# An antibody Fv against an XRE family transcriptional regulator

Target, an XRE family regulator from Actinomycetota: MASSEHRIVSRLGEVLDERQMTLTELSHATGLTMANLSILKNGHAKAVRFSSLTLICDALKCTPADLLDIAPRR

Starting Fv: VH: EVQLVESGGGLVQPGGSLRLSCAASGFTLSTATIHWVRQAPGKGLEWVASIRAKYGMTYYADSVKGRFTISADTSKNTAYLQMNSLRAEDTAVYYCARLHRLPSPYGSAALVYWGQGTLVTVSS VL: DIQMTQSPSSLSASVGDRVTITCRASQSIGNSLAWYQQKPGKAPKLLIYSADTLQSGVPSRFSGSRSGTDFTLTISSLQPEDFATYYCQQYNRRSKRVTFGQGTKVEIK

The two are predicted to dock like this:
């Protein structure tokens, strides 16, 4: 949506591949739903709870900065 | 098995152009960030450019900005370095490498997988 | 921008020696430093990431440490296959720039 446009991009897919971890395994390790993780992985999330970020970072042994980035302005 | 294979190196005159390829196997390029790193004969490593293939986000060293273009074709699982307006100081072995964000409380990143390199010689 | 000053530029050593290579960052980079080994005609190989963490498959005689902005790669007992050039590397998360030290060539005495 134009009013909710943002430049935040997700690195969850990259980190999962680097850790050789599946989305299903992450769901089990964090207790987060597959649907919520999939939206974050694919870059379609409009928001993410800090509690969810903490669980993901603990499971992947990473920081929020490893999971999220910002694309340059056009 | 993860592999990166560079190709397209050769001899070119100053002011010329050359396109290097980095063919990836054992992983999907759309889940990766690819870097080009070069090494002039007898010299150290110099970072050139990177691309995050999924989003087409590109970054360049100042020495090549405006002359080189990094790109990716995820359907061919291949990254490219288009080198224009080549100069003698661009003579080097060019490596492609995959960046990993490795497990760390500090957000560490390193180039884990490297190709074997392709030689570019810019000479009259 | 962050500069990485590596020393020495070269050293001569014998098999069995303890070898120490240092890299100094021009500003604080935390533990965001990696070490690579490169043999002639070959691509670099990652040895150490996050200043002190051994990459999978790397022999335990390699170790890394940090004190402030000073980083050290140590080879506890040099082996014949360790004669190579070593590079430190910093990654800037904001600019996405990669910076290498100048390299240290370890040669047979």
């Amino acid at each position: 949506m134009a009013s909710s446009e943002h430049r935040i991009v997700s690195r969850l897919g990259e980190v999962l591949d680097e850790r050789q971890m599946t989305l299903t395994e992450l769901s089990h390790a964090t207790g987060l739903t597959m649907a919520n993780l999939s939206i974050l992985k694919n870059g379609h999330a409009k928001a993410v709870r800090f509690s969810s970020l903490t669980l993901i970072c603990d499971a992947l042994k990473c920081t929020p900065a490893d999971l999220l980035d910002i694309a340059p302005r056009r | 098995e993860v592999q990166l294979v560079e190709s397209g190196g050769g001899l070119v005159q100053p002011g010329g152009s050359l396109r290097l390829s980095c063919a990836a196997s054992g992983f999907t390029l759309s889940t990766a960030t690819i870097h080009w790193v070069r090494q002039a004969p007898g010299k150290g490593l110099e970072w050139v450019a990177s691309i995050r293939a999924k989003y087409g986000m590109t970054y360049y060293a100042d020495s090549v900005k405006g002359r080189f273009t990094i790109s990716a074709d995820t359907s061919k699982n291949t990254a490219y370095l288009q080198m224009n307006s080549l100069r003698a100081e661009d003579t080097a072995v060019y490596y492609c490498a995959r960046l990993h964000r490795l497990p760390s409380p500090y957000g560490s990143a390193a180039l884990v997988y490297w190709g074997q390199g392709t030689l570019v010689t810019v000479s009259s | 921008d962050i500069q990485m000053t590596q020393s020495p530029s070269s050293l001569s050593a014998s098999v069995g020696d303890r070898v120490t290579i240092t890299c100094r960052a021009s500003q604080s980079i935390g533990n965001s430093l990696a070490w690579y080994q490169q043999k002639p005609g070959k691509a670099p190989k990652l040895l150490i990431y996050s200043a002190d963490t051994l990459q999978s498959g790397v022999p335990s005689r390699f170790s890394g440490s940090r004190s402030g902005t000073d980083f050290t790669l140590t080879i506890s007992s040099l082996q014949p296959e360790d004669f190579a050039t070593y590079y430190c590397q910093q990654y800037n998360r904001r600019s996405k720039r990669v910076t290498f030290g100048q390299g240290t060539k370890v040669e047979i005495k």

H: and L: mark the binder's heavy and light chains, unprefixed residues are the target's, and numbering is sequential along each chain. Structures and outcomes alike are computed predictions, not measurements.

The site includes a helix carrying Glu14, Asp17, Glu18 and Arg19, the nearby Val9, Arg11 and Lys41, and a stretch from Lys61 to Pro72. Each candidate is made from, and compared with, the incumbent, the best design up to that point.

## The CDR-H3 and CDR-H1 loops

Q: Is H:Pro103Tyr predicted to bind the target worse?

A: Yes, far worse. The proline rests against Arg19, while the tyrosine variant has no reliable modelled placement. Extra bulk or lost loop rigidity may be responsible.

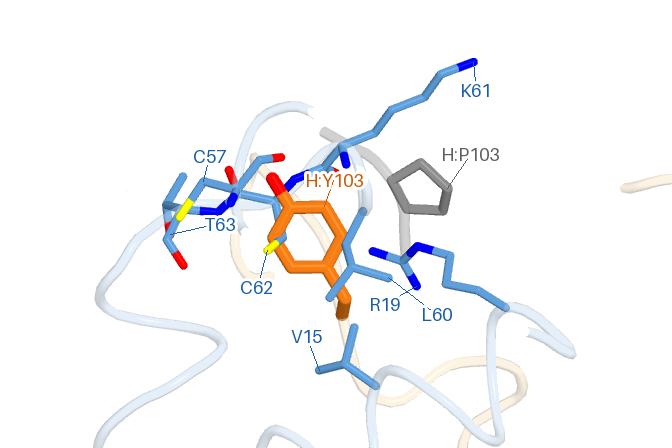
H:Pro103Tyr overlaid on the incumbent's pose near Arg19 and Lys61, with the old side chain gray, the new one orange and target residues blue. Dashes in these pictures mark polar contacts in a single prediction; the description keeps to bonds found in a majority of the models.

Q: Any predicted binding penalty from H:Thr31Tyr + H:Leu102Tyr + H:Gly107Lys?

A: Yes, a large one. The original residues only graze the target, at the helix and near Asp66. All three grow, and the binding mode becomes uncertain. Crowding is plausible, but no substitution can be singled out.

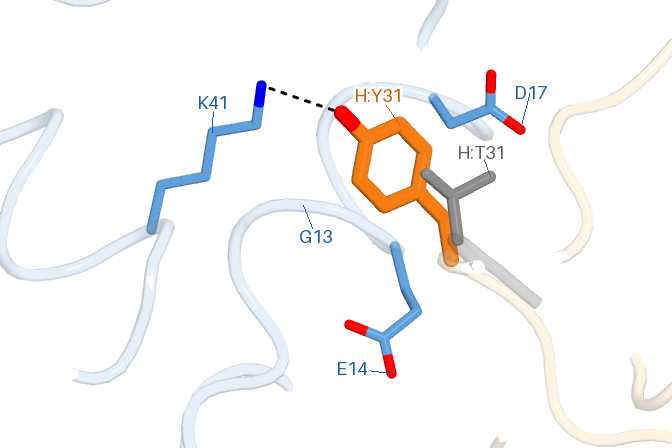
H:Thr31Tyr near Gly13, Glu14, Asp17 and Lys41.

Q: Is H:Pro103Arg deleterious to predicted binding?

A: Yes, though less so than tyrosine. Arginine keeps the Arg19 contact and reaches Lys61, placing a positive charge beside two others. Both results at this position suggest that proline's compact, rigid ring suits the loop.

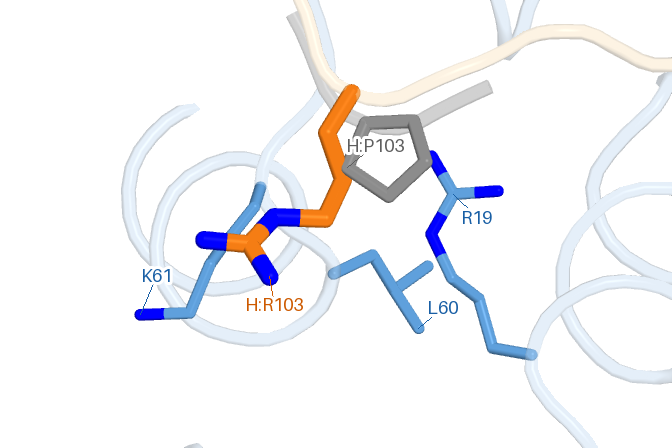
H:Pro103Arg beside Arg19, Leu60 and Lys61.

Q: Would H:Thr31Val + H:Ala32Glu change predicted binding?

A: Yes, it is much weaker. Both original residues brush Glu14, and the variant cannot be placed with confidence. The new carboxylate may be repelled by the acidic helix, though its effect is not isolated.

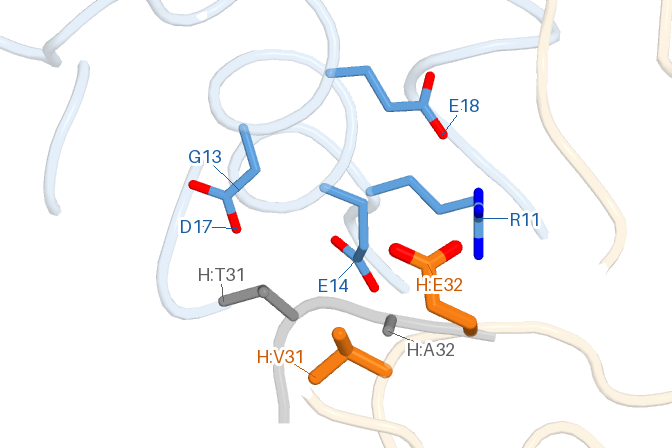
H:Thr31Val + H:Ala32Glu near Glu14, Asp17 and Glu18.

Q: Is predicted binding preserved with H:Arg101Gly?

A: No, it is greatly reduced. Arginine lies against Arg11 and Asp66 while its backbone hydrogen-bonds to Glu18 and Arg19. Glycine yields no dependable complex, probably because it removes that packing and loosens the loop.

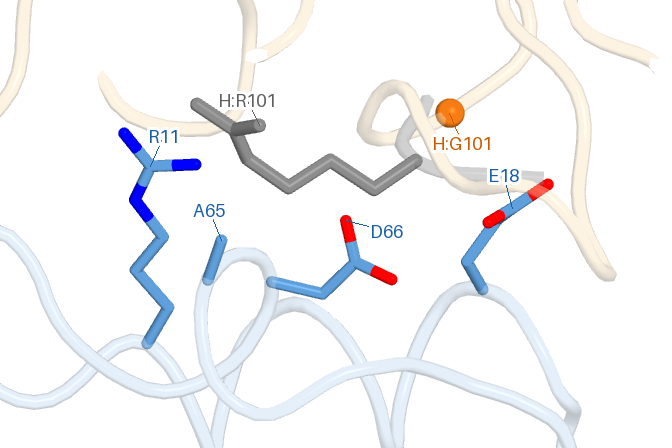
H:Arg101Gly among Arg11, Glu18, Ala65 and Asp66.

Q: Does H:Thr31Glu + H:Leu99Phe + H:His100Phe compromise predicted binding?

A: No, it strengthens it, and this candidate becomes the incumbent. Where threonine only skimmed the helix, H:Glu31 sits against Gly13 and Asp17 and forms a salt bridge with Lys41. H:Phe99 remains a light contact, and H:Phe100 leans on Glu18 as histidine did. The charge pair is an appealing explanation, but the three substitutions share the credit.

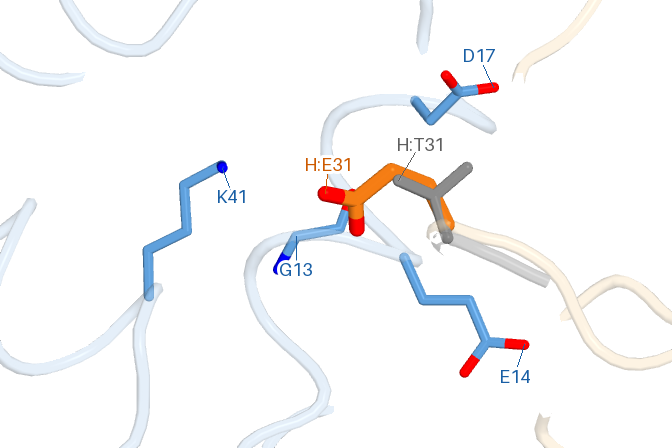
H:Thr31Glu with Gly13, Glu14, Asp17 and Lys41.

Q: Is the H:Ser104Gln variant expected to bind worse?

A: Yes, far worse. Serine makes a backbone-to-backbone hydrogen bond with Lys61, which glutamine only brushes. H:Thr33 also loses its hydrogen bonds to Glu14, and H:Glu31 comes close to that like charge. The longer side chain seems to shift the wider interface.

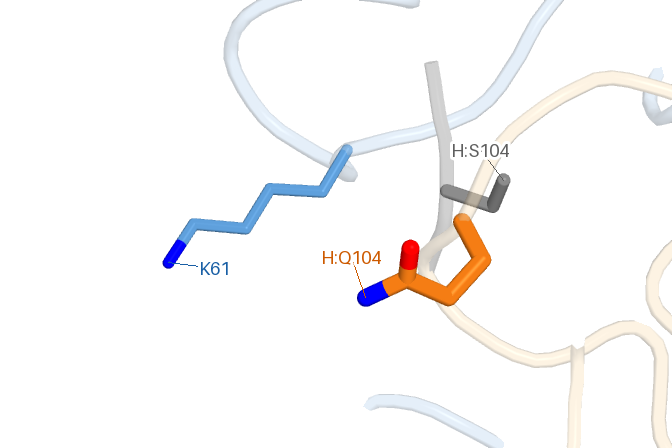
H:Ser104Gln beside Lys61.

## Around Arg11 and Glu14

Q: Any predicted penalty from H:Arg52Tyr?

A: None; it is a bonus, and tyrosine is carried forward. Arginine has a salt bridge to Glu14 and a hydrogen bond to the Ser10 backbone, but sits against the similarly charged Arg11. Tyrosine gives up both bonds and nestles against Arg11 and Glu14. Aromatic packing without repulsion apparently outweighs the loss.

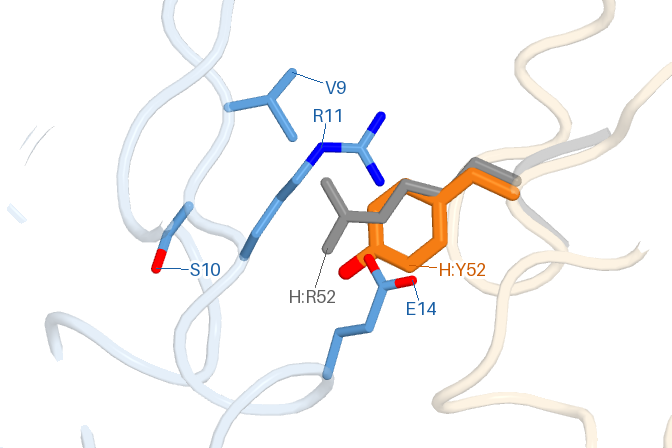
H:Arg52Tyr near Val9, Ser10, Arg11 and Glu14.

Q: Is H:Leu29Phe + H:Arg101Phe deleterious in the prediction?

A: No, it is advantageous, and both substitutions join the incumbent. H:Phe101 gives up arginine's salt bridge to Glu14 but ends its repulsion with Arg11. It keeps the backbone hydrogen bonds and lies against Arg11, Glu14, Val15 and Asp66. Given the glycine result, bulk seems more useful here than charge.

Position H:29 makes no lasting target contact before or after, but could act indirectly: neighboring H:Thr28 now touches and hydrogen-bonds to Asp17, while H:Glu31 loses its contact there. Neither substitution is tested alone.

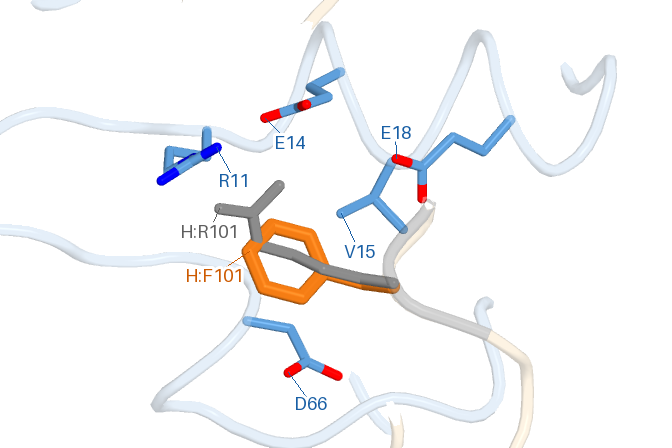
H:Arg101Phe among Arg11, Glu14, Val15, Glu18 and Asp66.

Q: Would H:Phe101Pro + H:Leu102Tyr + L:Arg93Tyr alter predicted binding?

A: Yes, it is far weaker, with no trustworthy placement. Proline removes the broadly contacting aromatic ring and a backbone NH, and L:Tyr93 cannot reproduce arginine's salt bridge to Asp66. Either could matter, as could added bulk at H:102, where leucine grazes Arg19 and Lys61.

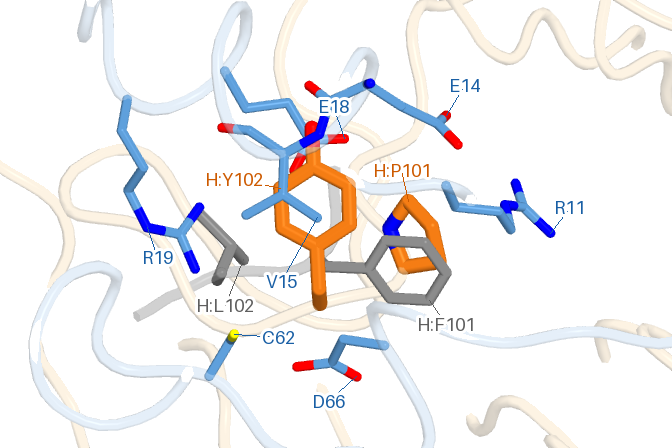
H:Phe101Pro + H:Leu102Tyr overlaid on the incumbent's pose near Arg11, Val15, Arg19 and Asp66.

Q: Is predicted binding preserved with H:Thr28Phe + H:Tyr52Asn + H:Lys54Ile?

A: No, it falls sharply, and the docking is uncertain. The substitutions remove the hydroxyl facing Asp17, the ring against Arg11 and Glu14, and the lysine that hydrogen-bonds to the Lys41 backbone. Their separate costs are unknown.

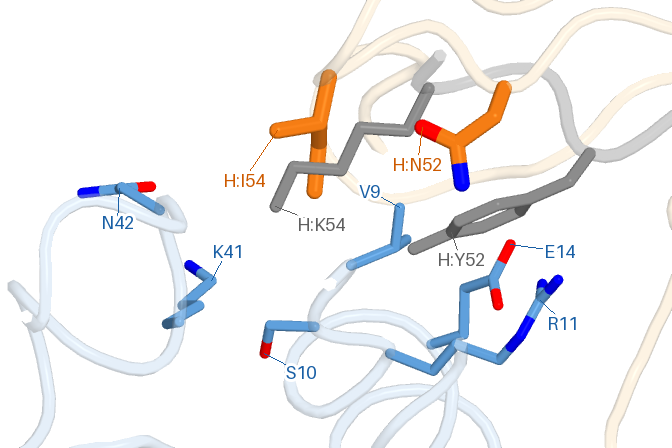
H:Tyr52Asn + H:Lys54Ile near Arg11, Glu14, Lys41 and Asn42.

Q: Does H:Thr28Lys + H:Thr33Tyr + H:Leu102Gln compromise modelled binding?

A: Yes, severely, leaving no convincing pose. In the incumbent, H:Thr28 hydrogen-bonds to Asp17 and H:Thr33 to Arg11 and Glu14, while H:Leu102 is peripheral. Longer side chains may not fit where the threonines make these short-range bonds.

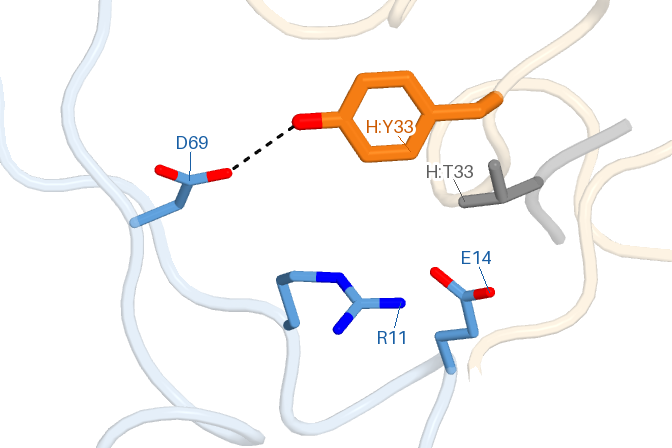
H:Thr33Tyr near Arg11, Glu14 and Asp69.

## Along Asp17 and Glu18

Q: Is H:Thr28Asn + H:Ala32Val + H:Phe99Tyr predicted to bind worse?

A: Yes, much worse. H:Asn28 keeps none of threonine's contacts with Asp17. H:Val32 and H:Tyr99 touch the helix lightly, like their predecessors, and H:Phe101 gains a contact with Glu18. Losing the hold on Asp17 is the likeliest cause, though it is not isolated.

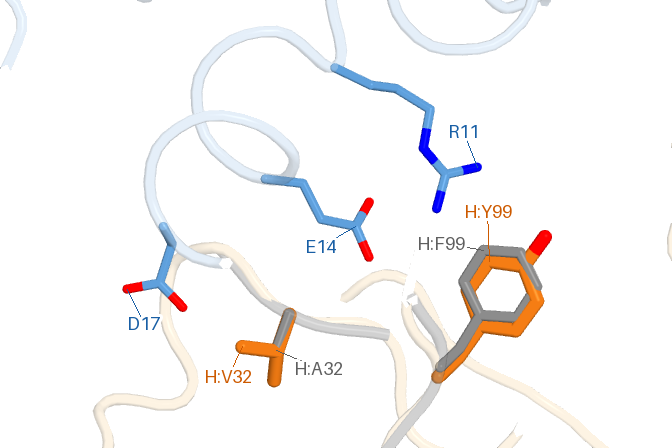
H:Ala32Val + H:Phe99Tyr near Arg11, Glu14 and Asp17.

Q: Any predicted penalty from H:Phe100Tyr?

A: None, and no real bonus either, so phenylalanine stays. Both rings rest on Glu18, and the added hydroxyl appears to find no partner on the target.

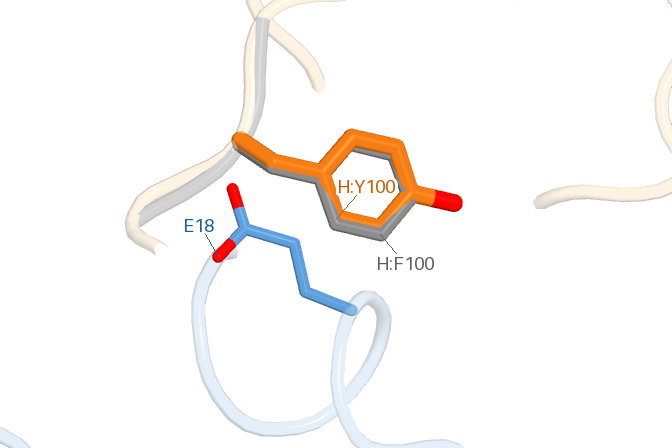
H:Phe100Tyr beside Glu18.

Q: Is H:Arg98Ile + H:Leu102Phe deleterious to predicted binding?

A: Yes, strongly, and the complex is no longer modelled reliably. Isoleucine cannot replace arginine's salt bridge to Asp17, and a ring at H:102 may crowd Arg19 and Lys61. Every candidate altering H:Leu102 fares badly, but each also carries other substitutions.

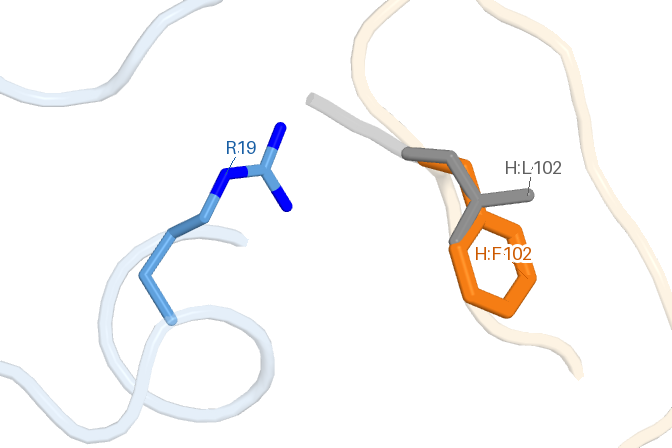
H:Leu102Phe beside Arg19.

Q: Would H:Glu31His + H:Thr33Asp change predicted binding?

A: Yes, it is far weaker, despite new contacts. Histidine trades the Lys41 salt bridge for more helix contact and a hydrogen bond to Asp17. Aspartate pairs with Arg11 but loses threonine's bonds to Glu14. H:Tyr52 and H:Tyr55 gain hydrogen bonds, while H:Thr28 lets go of Asp17. The new network apparently fails to compensate for the old.

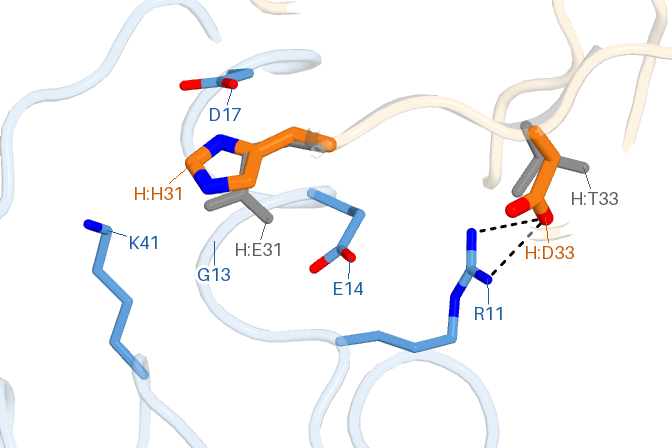
H:Glu31His + H:Thr33Asp among Arg11, Glu14, Asp17 and Lys41.

## The complete interface

The best design carries H:Leu29Phe + H:Thr31Glu + H:Arg52Tyr + H:Leu99Phe + H:His100Phe + H:Arg101Phe. It is predicted to bind far better than the starting Fv, with a confidently modelled interface.

Final Fv: VH: EVQLVESGGGLVQPGGSLRLSCAASGFTFSEATIHWVRQAPGKGLEWVASIYAKYGMTYYADSVKGRFTISADTSKNTAYLQMNSLRAEDTAVYYCARFFFLPSPYGSAALVYWGQGTLVTVSS VL: DIQMTQSPSSLSASVGDRVTITCRASQSIGNSLAWYQQKPGKAPKLLIYSADTLQSGVPSRFSGSRSGTDFTLTISSLQPEDFATYYCQQYNRRSKRVTFGQGTKVEIK

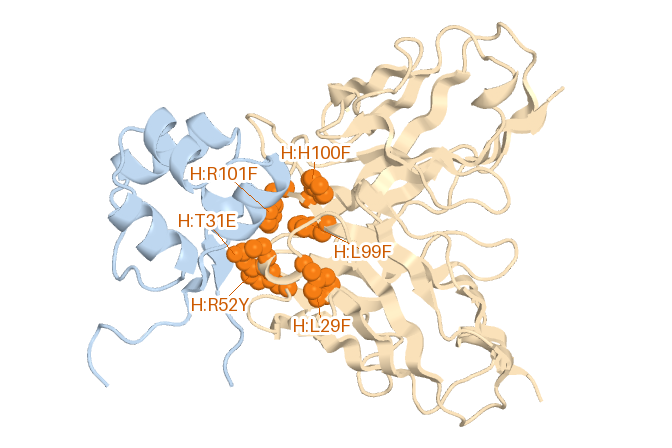
The final complex, with the target pale blue, the binder pale orange and side chains that differ from the start as orange spheres.

At the center, the predictions favor uncharged aromatic rings at H:52 and H:101, against Arg11 and Glu14, with H:Thr33 supplying hydrogen bonds. Phenylalanine and tyrosine serve about equally at H:100, over Glu18.

Around this core, the favored design matches charges: H:Glu31 with Lys41, H:Arg98 with Asp17, L:Arg93 with Asp66 and L:Lys96 with Asp69. H:Thr28 adds hydrogen bonds to Asp17, and H:Tyr55 and H:Met57 cover Val9. Beside Arg19 and Lys61, compact H:Pro103 and H:Ser104 are preferred.

The predictions argue against arginine at H:52 or H:101, glycine at H:101, and larger side chains at H:103 or H:104. Replacing H:Thr28, H:Ala32, H:Thr33 or H:Leu102 also looks risky, although that evidence comes only from combined substitutions.